# Designing a nanobody against a putative aminopeptidase

The target is a putative aminopeptidase protein from Gammaproteobacteria.

Target sequence: MEEKTIVPDNYPELRLVCWHRDPKKPITEEQAFGIYERNWRYIDTEKLSGSEKALINRLTKQYGSGVING

Starting nanobody, numbered sequentially along the chain: QVQLQESGGGLVQAGGSLRLSCAVSGSLSSFGAVGWYRQAPGKQREFVASIRRDGGTLYRDSVKGRFTISRDNAKNTVYLQMNSLKPEDTAVYYCNAIRYEDDDYDNYEEYWGQGTQVTVSS

Every structure and binding outcome here is a computational prediction, not a measurement.

## CDR1 and CDR2 beside target Trp19 and His20

Problem: Say we engineer p.Ala33Phe, p.Ser50Phe and p.Arg52Ile into the binder. Gain, loss, or no real change in predicted binding?

Solution: A predicted loss. Originally, binder Ala33 rests against target Trp19 and His20, Ser50 hydrogen-bonds to the Trp19 backbone, and Arg52 lies along target His20, Arg21 and Asp22. The mutant cannot be placed reliably. Crowding is plausible, but no single replacement can be blamed.

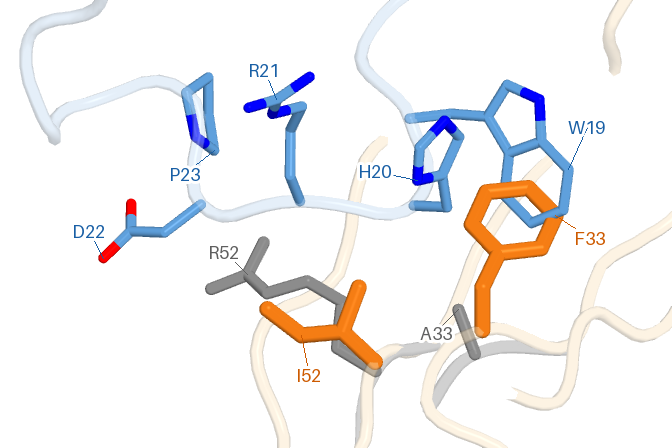
Replacements p.Arg52Ile and p.Ala33Phe on the earlier pose, old side chains gray and new orange, with target Trp19 to Pro23 in blue. Dashes in these pictures mark polar contacts in a single prediction; a bond that most other predictions lack is treated as absent in the text.

Problem: Is it true that p.Arg52Ser alone leaves binding unaffected?

Solution: No, predicted binding drops, and the pose becomes uncertain. Serine is probably too short to cover target His20 to Asp22 as arginine does.

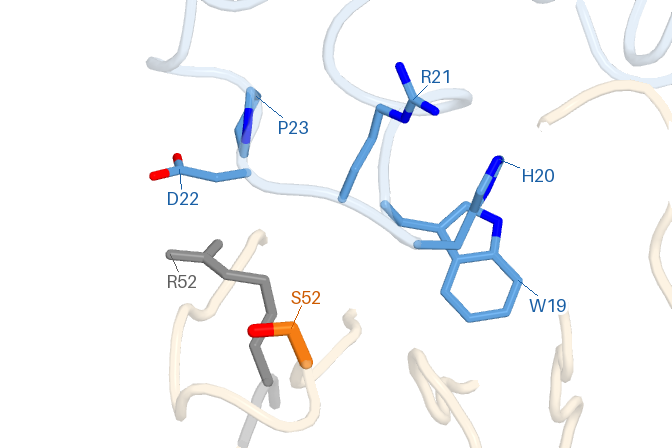
Replacement p.Arg52Ser beside target Trp19 to Pro23.

Problem: If we swap in p.Ala33Ile, p.Arg52Ile and p.Ile98Ser, does the binder hold on any differently?

Solution: Yes, it is predicted to hold less well, with no dependable pose. All three original residues touch target His20, and binder Ala33 and Ile98 also meet Trp19. Redistributing their bulk may spoil that fit.

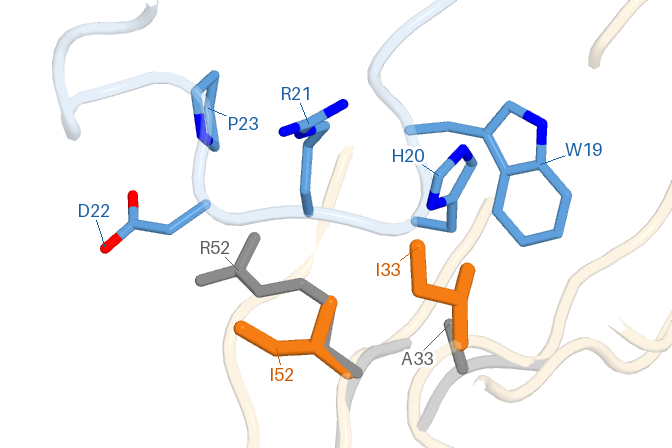
Replacements p.Arg52Ile and p.Ala33Ile on the earlier pose, with target Trp19 to Pro23.

Problem: Estimate whether p.Ala33Gly improves, impairs, or maintains binding.

Solution: Predicted binding improves greatly, making this the running best. Where alanine presses on target Trp19 and His20, glycine only grazes Trp19. Binder Arg60 leaves the like-charged target Lys47 for a salt bridge with Glu13 and contact with Leu16, while binder Gln44 gains a hydrogen bond to the target's Ile43 backbone. Binder Ser50 loses its bond to Trp19, and Tyr37 its packing there. Removing a methyl group seemingly lets the whole nanobody settle differently.

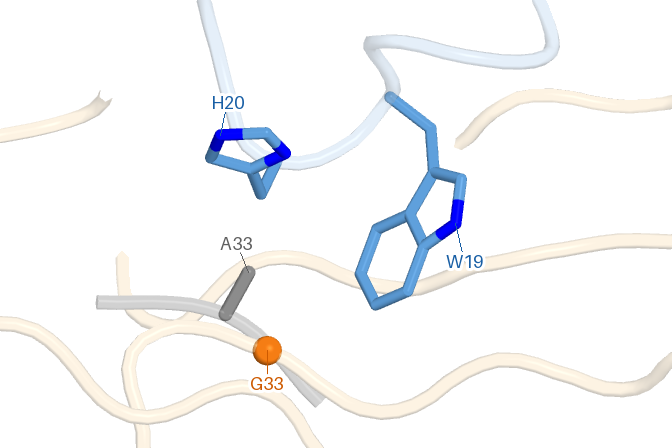
Replacement p.Ala33Gly beside target Trp19 and His20.

## CDR3 and CDR1 around target His20

Problem: Say we put p.Tyr108Gln into the running best. Gain, loss, or no real change?

Solution: A loss in modelled binding. Binder Tyr108 lies against target His20 and Arg38, hydrogen-bonding to the latter. Glutamine bonds to target His20 and Arg21 instead, and the salt bridge to Glu13 disappears. The new bonds apparently do not make up for the old contacts.

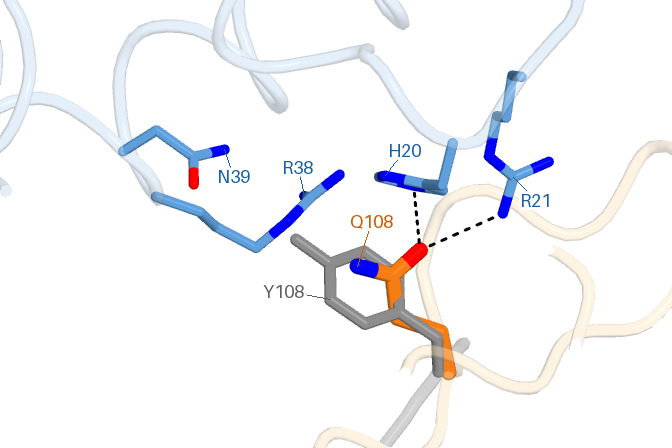
Replacement p.Tyr108Gln with target His20, Arg21, Arg38 and Asn39.

Problem: Is it true that p.Gly33Leu leaves binding unaffected?

Solution: No, predicted binding falls sharply, and no reliable pose emerges. Leucine probably needs room beside target Trp19 that glycine leaves free.

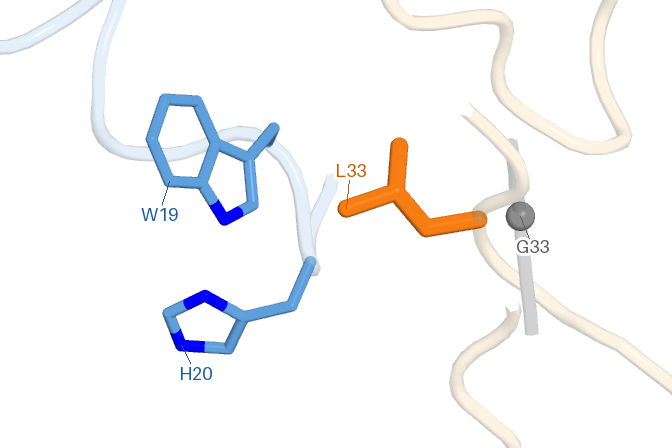
Replacement p.Gly33Leu beside target Trp19 and His20.

Problem: If we swap in p.Ile98Ala, does the binder hold on any differently?

Solution: Yes, its predicted hold is far weaker. Alanine still touches target Trp19 and His20, but binder Tyr105 loses His20 and Arg60 loses its bridge to target Glu13. A lone methyl may be too little to support the surrounding contacts.

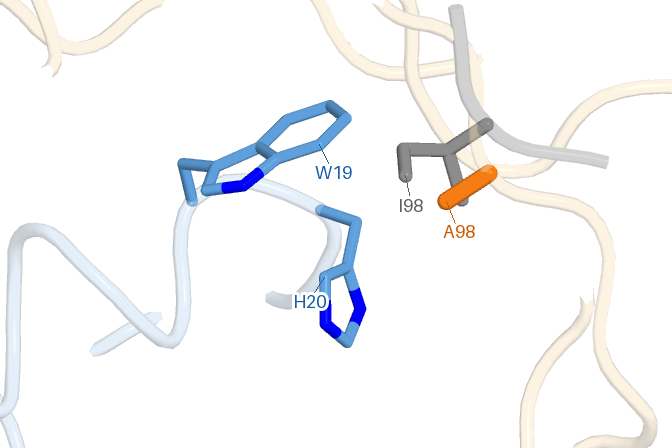
Replacement p.Ile98Ala beside target Trp19 and His20.

## CDR2 and CDR3 among the target's arginines

Problem: Estimate whether p.Leu58Ile, p.Ile98Ala and p.Tyr105Glu together improve, impair, or maintain binding.

Solution: They greatly impair predicted binding. Binder residue 58 keeps target Trp19 but trades Arg15 and Leu16 for Pro23. Binder Glu105 gives up tyrosine's hold on His20 and pairs with target Arg21 and Arg38, while binder Asp106 loses Arg21 and Gln31. Since p.Ile98Ala is very costly alone, the other replacements cannot be judged.

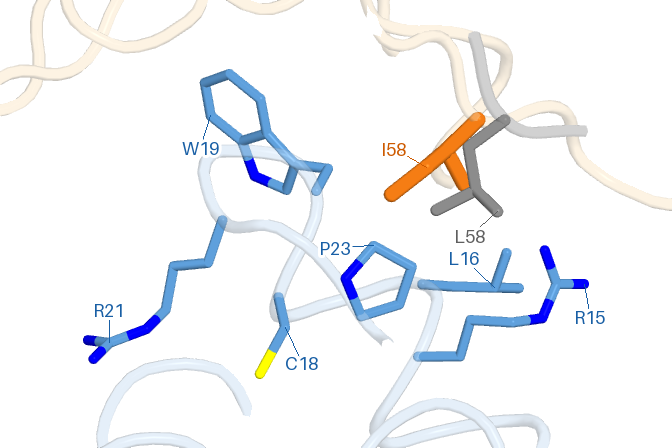
Replacement p.Leu58Ile near target Arg15, Leu16, Trp19 and Pro23.

Problem: Say we introduce p.Leu58Lys, p.Tyr59Asn and p.Asp106Gly. Gain, loss, or no real change?

Solution: A large predicted loss, with no trustworthy pose. Binder Tyr59 only skims target Arg15 and Leu16, but lysine at 58 brings positive charge near Arg15, and glycine removes the carboxylate that holds target Arg21 and Gln31. Any of them could contribute.

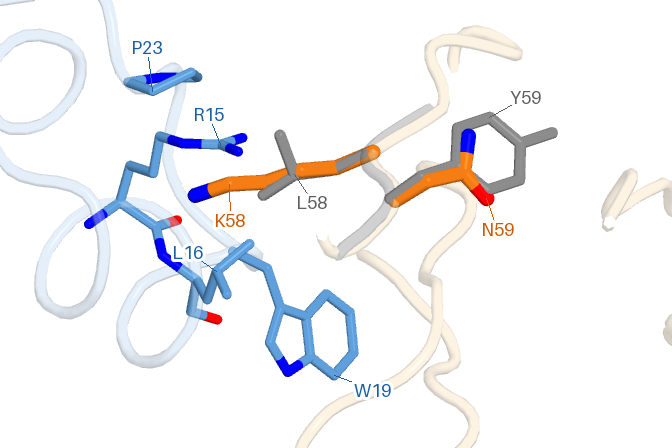
Replacements p.Leu58Lys and p.Tyr59Asn on the earlier pose, with target Arg15, Leu16, Trp19 and Pro23.

Problem: Is it true that p.Asn96Phe, p.Tyr105Leu and p.Tyr108Glu leave binding unaffected?

Solution: No, computed binding drops steeply and the placement is uncertain. The mutant removes the tyrosines covering target His20, Arg21 and Arg38, and adds bulk where binder Asn96 brushes Trp19. Their effects cannot be separated.

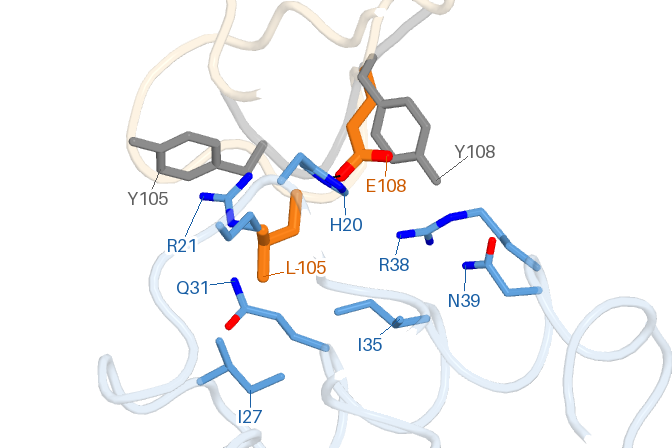
Replacements p.Tyr105Leu and p.Tyr108Glu near target His20, Arg21, Gln31 and Arg38.

Problem: If we swap in p.Arg52His, p.Ile98Lys and p.Tyr108Asp, does the binder hold on any differently?

Solution: Yes, its predicted grip weakens. Binder His52 keeps target His20 but not Arg21 or Asp22, Lys98 still meets Trp19 and His20, and Asp108 leaves target Arg38 to pair with Arg21. The pose shifts, and new salt bridges apparently fail to offset the lost bonds of binder Gln44 and Arg60.

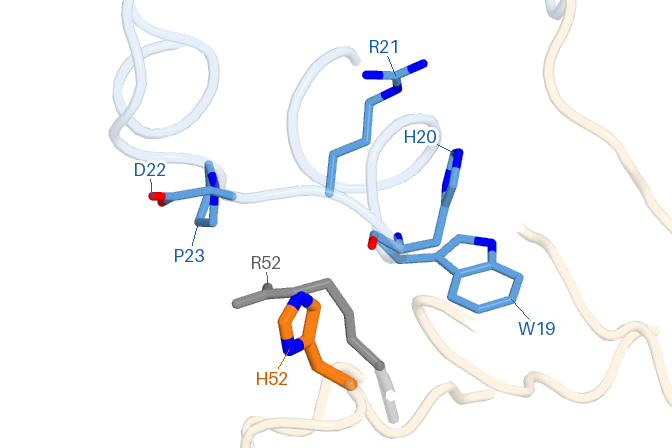
Replacement p.Arg52His beside target Trp19 to Pro23.

Problem: Estimate whether p.Leu58Gln, p.Asn96Phe and p.Tyr108Gln improve, impair, or maintain binding.

Solution: They severely impair predicted binding, leaving no credible pose. Glutamine at binder 108 is already unfavorable alone, and the changes in polarity and bulk beside target Trp19 may add to the cost.

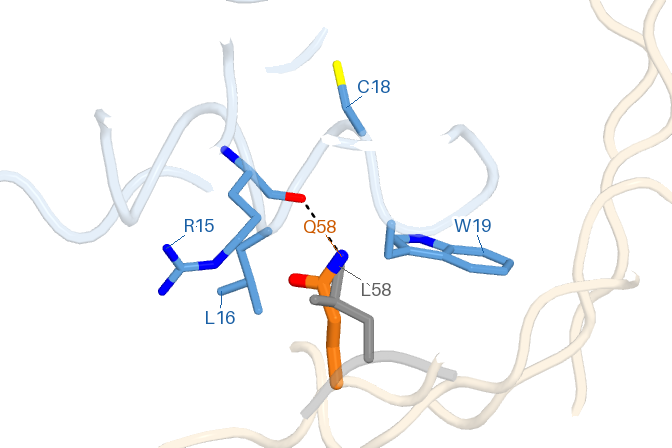
Replacement p.Leu58Gln with target Arg15, Leu16, Cys18 and Trp19.

Problem: Say we engineer in p.Leu58Pro. Gain, loss, or no real change?

Solution: A predicted gain, so Pro58 joins Gly33 in the running best. Leucine lies against target Arg15, Leu16 and Trp19, whereas proline scarcely reaches Trp19. However, binder Arg52 leaves target Asp22 to rest on Trp19 and hydrogen-bond to its backbone. Proline's rigid ring may shape CDR2 to favor this arrangement.

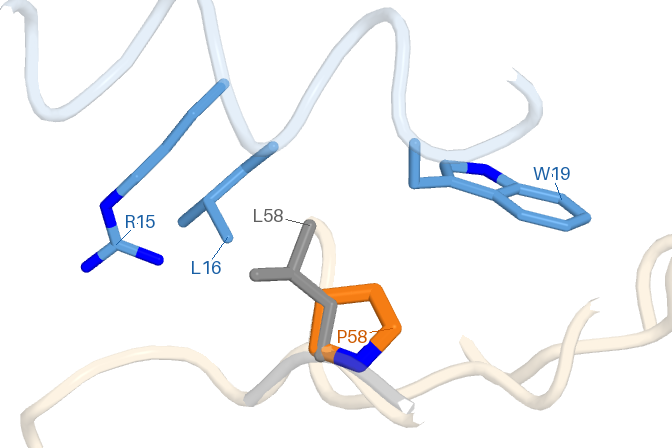
Replacement p.Leu58Pro with target Arg15, Leu16 and Trp19.

Problem: Is it true that p.Tyr108His leaves binding unaffected?

Solution: No, predicted binding drops greatly. Tyrosine's contacts with target His20 and Arg38 vanish, and histidine finds no lasting partner. Binder Tyr105 and Asp106 also lose hydrogen bonds. A ring alone seems insufficient without tyrosine's reach and hydroxyl.

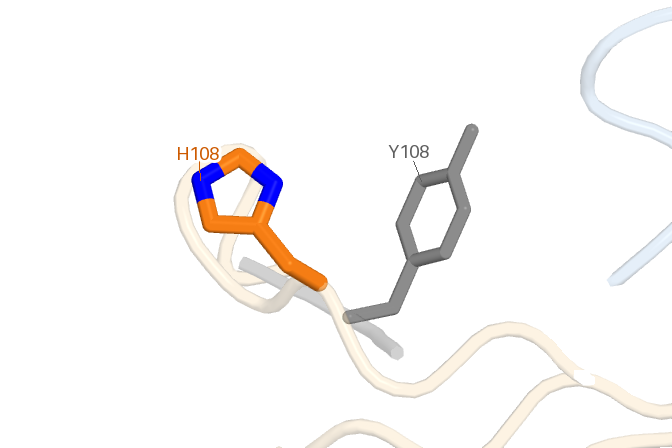
Replacement p.Tyr108His, with the old binder laid onto the new pose and no target residue near enough to draw.

## Around target Trp19 and Arg38

Problem: If we swap in p.Val34Phe, does the binder hold on any differently?

Solution: Not really; predicted binding is about the same, and the running best stays. Both side chains have only glancing contact with target Trp19, which may be why size matters little here.

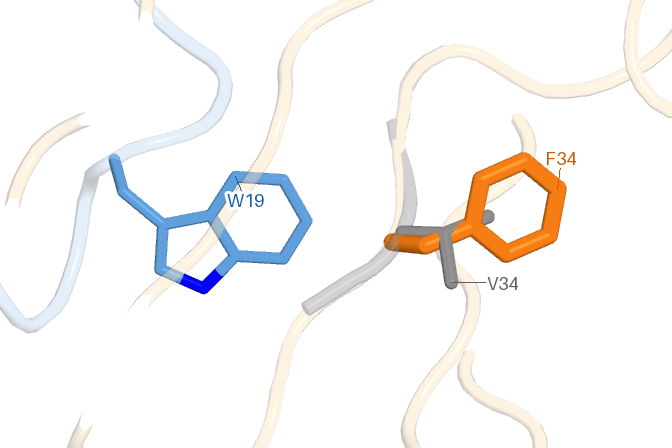
Replacement p.Val34Phe near target Trp19.

Problem: Estimate whether p.Val34Phe, p.Ile98Val and p.Glu110Asp together improve, impair, or maintain binding.

Solution: They improve predicted binding, and all three enter the running best. Binder Phe34 remains peripheral, and Val98 preserves isoleucine's contacts with target Trp19 and His20. Binder Asp110 forms a salt bridge with target Arg38, where the longer glutamate has no stable partner. That bridge is a plausible contributor, although no mutant isolates it.

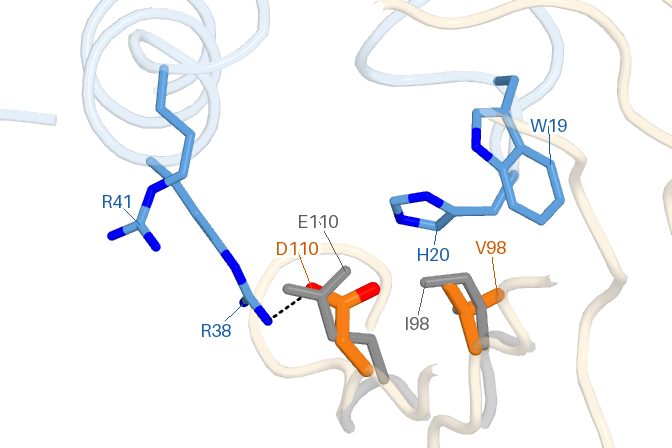
Replacements p.Ile98Val and p.Glu110Asp with target Trp19, His20, Arg38 and Arg41.

Problem: Say we add p.Gly35Ser. Gain, loss, or no real change?

Solution: No real change is predicted, and it is not kept. Serine meets target Trp19 more closely than glycine does, but binder Tyr37 loses its hydrogen bond to that residue. The effects may cancel.

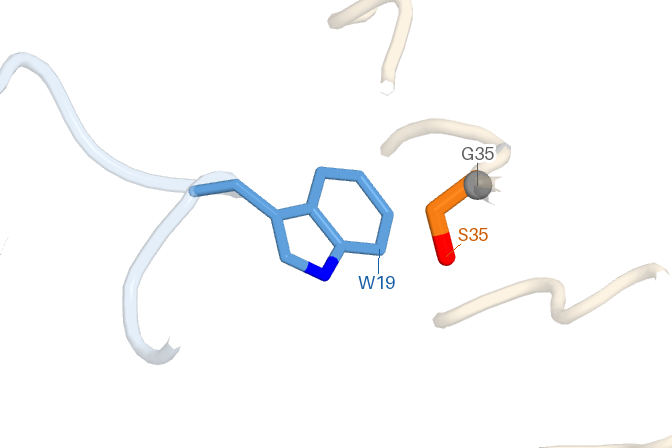
Replacement p.Gly35Ser beside target Trp19.

Problem: Is it true that p.Gly33Ala leaves binding unaffected?

Solution: No, predicted binding falls heavily, and the pose is no longer well defined. Even the original methyl group seems too much beside target Trp19, so glycine stays.

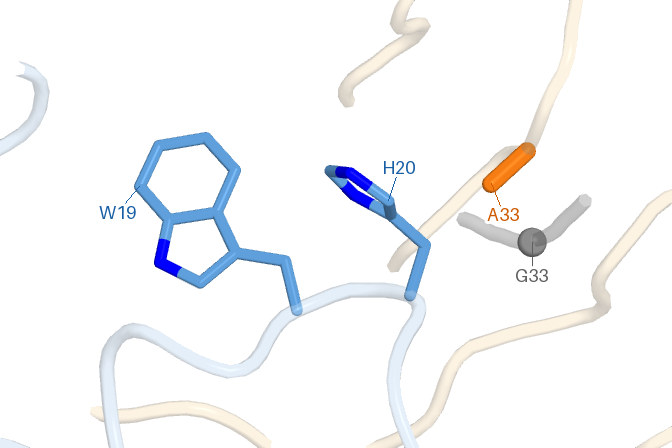
Replacement p.Gly33Ala beside target Trp19 and His20.

## The whole interface

The best design carries p.Ala33Gly, p.Val34Phe, p.Leu58Pro, p.Ile98Val and p.Glu110Asp. Its predicted binding is far better than the start's, and its interface is modelled with confidence.

Final sequence: QVQLQESGGGLVQAGGSLRLSCAVSGSLSSFGGFGWYRQAPGKQREFVASIRRDGGTPYRDSVKGRFTISRDNAKNTVYLQMNSLKPEDTAVYYCNAVRYEDDDYDNYEDYWGQGTQVTVSS

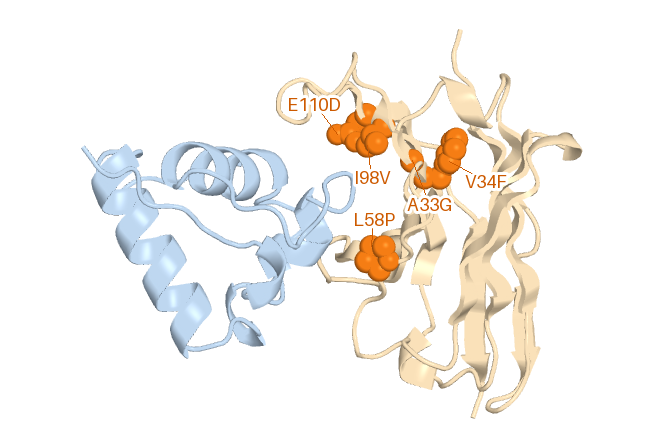
The final complex, target pale blue and binder pale orange, with side chains that differ from the start as orange spheres.

The predictions favor a binder that surrounds target Trp19 and His20 without crowding them: glycine at 33, a branched hydrophobic residue at 98, Tyr37 and Arg52 for hydrogen bonds, and proline at 58. In CDR3, they favor Tyr105 and especially Tyr108, with Asp106 and Asp110 facing target Arg21 and Arg38. In the framework, Arg60 and Asp61 pair with target Glu13 and Arg15, Phe47 covers target Leu16 and Trp19, and Gln44 bonds to the target backbone.

They disfavor a side chain at binder position 33, serine at 52, alanine at 98, and every tested substitute for Tyr108. New salt bridges also seem a poor trade when they come at the expense of established contacts.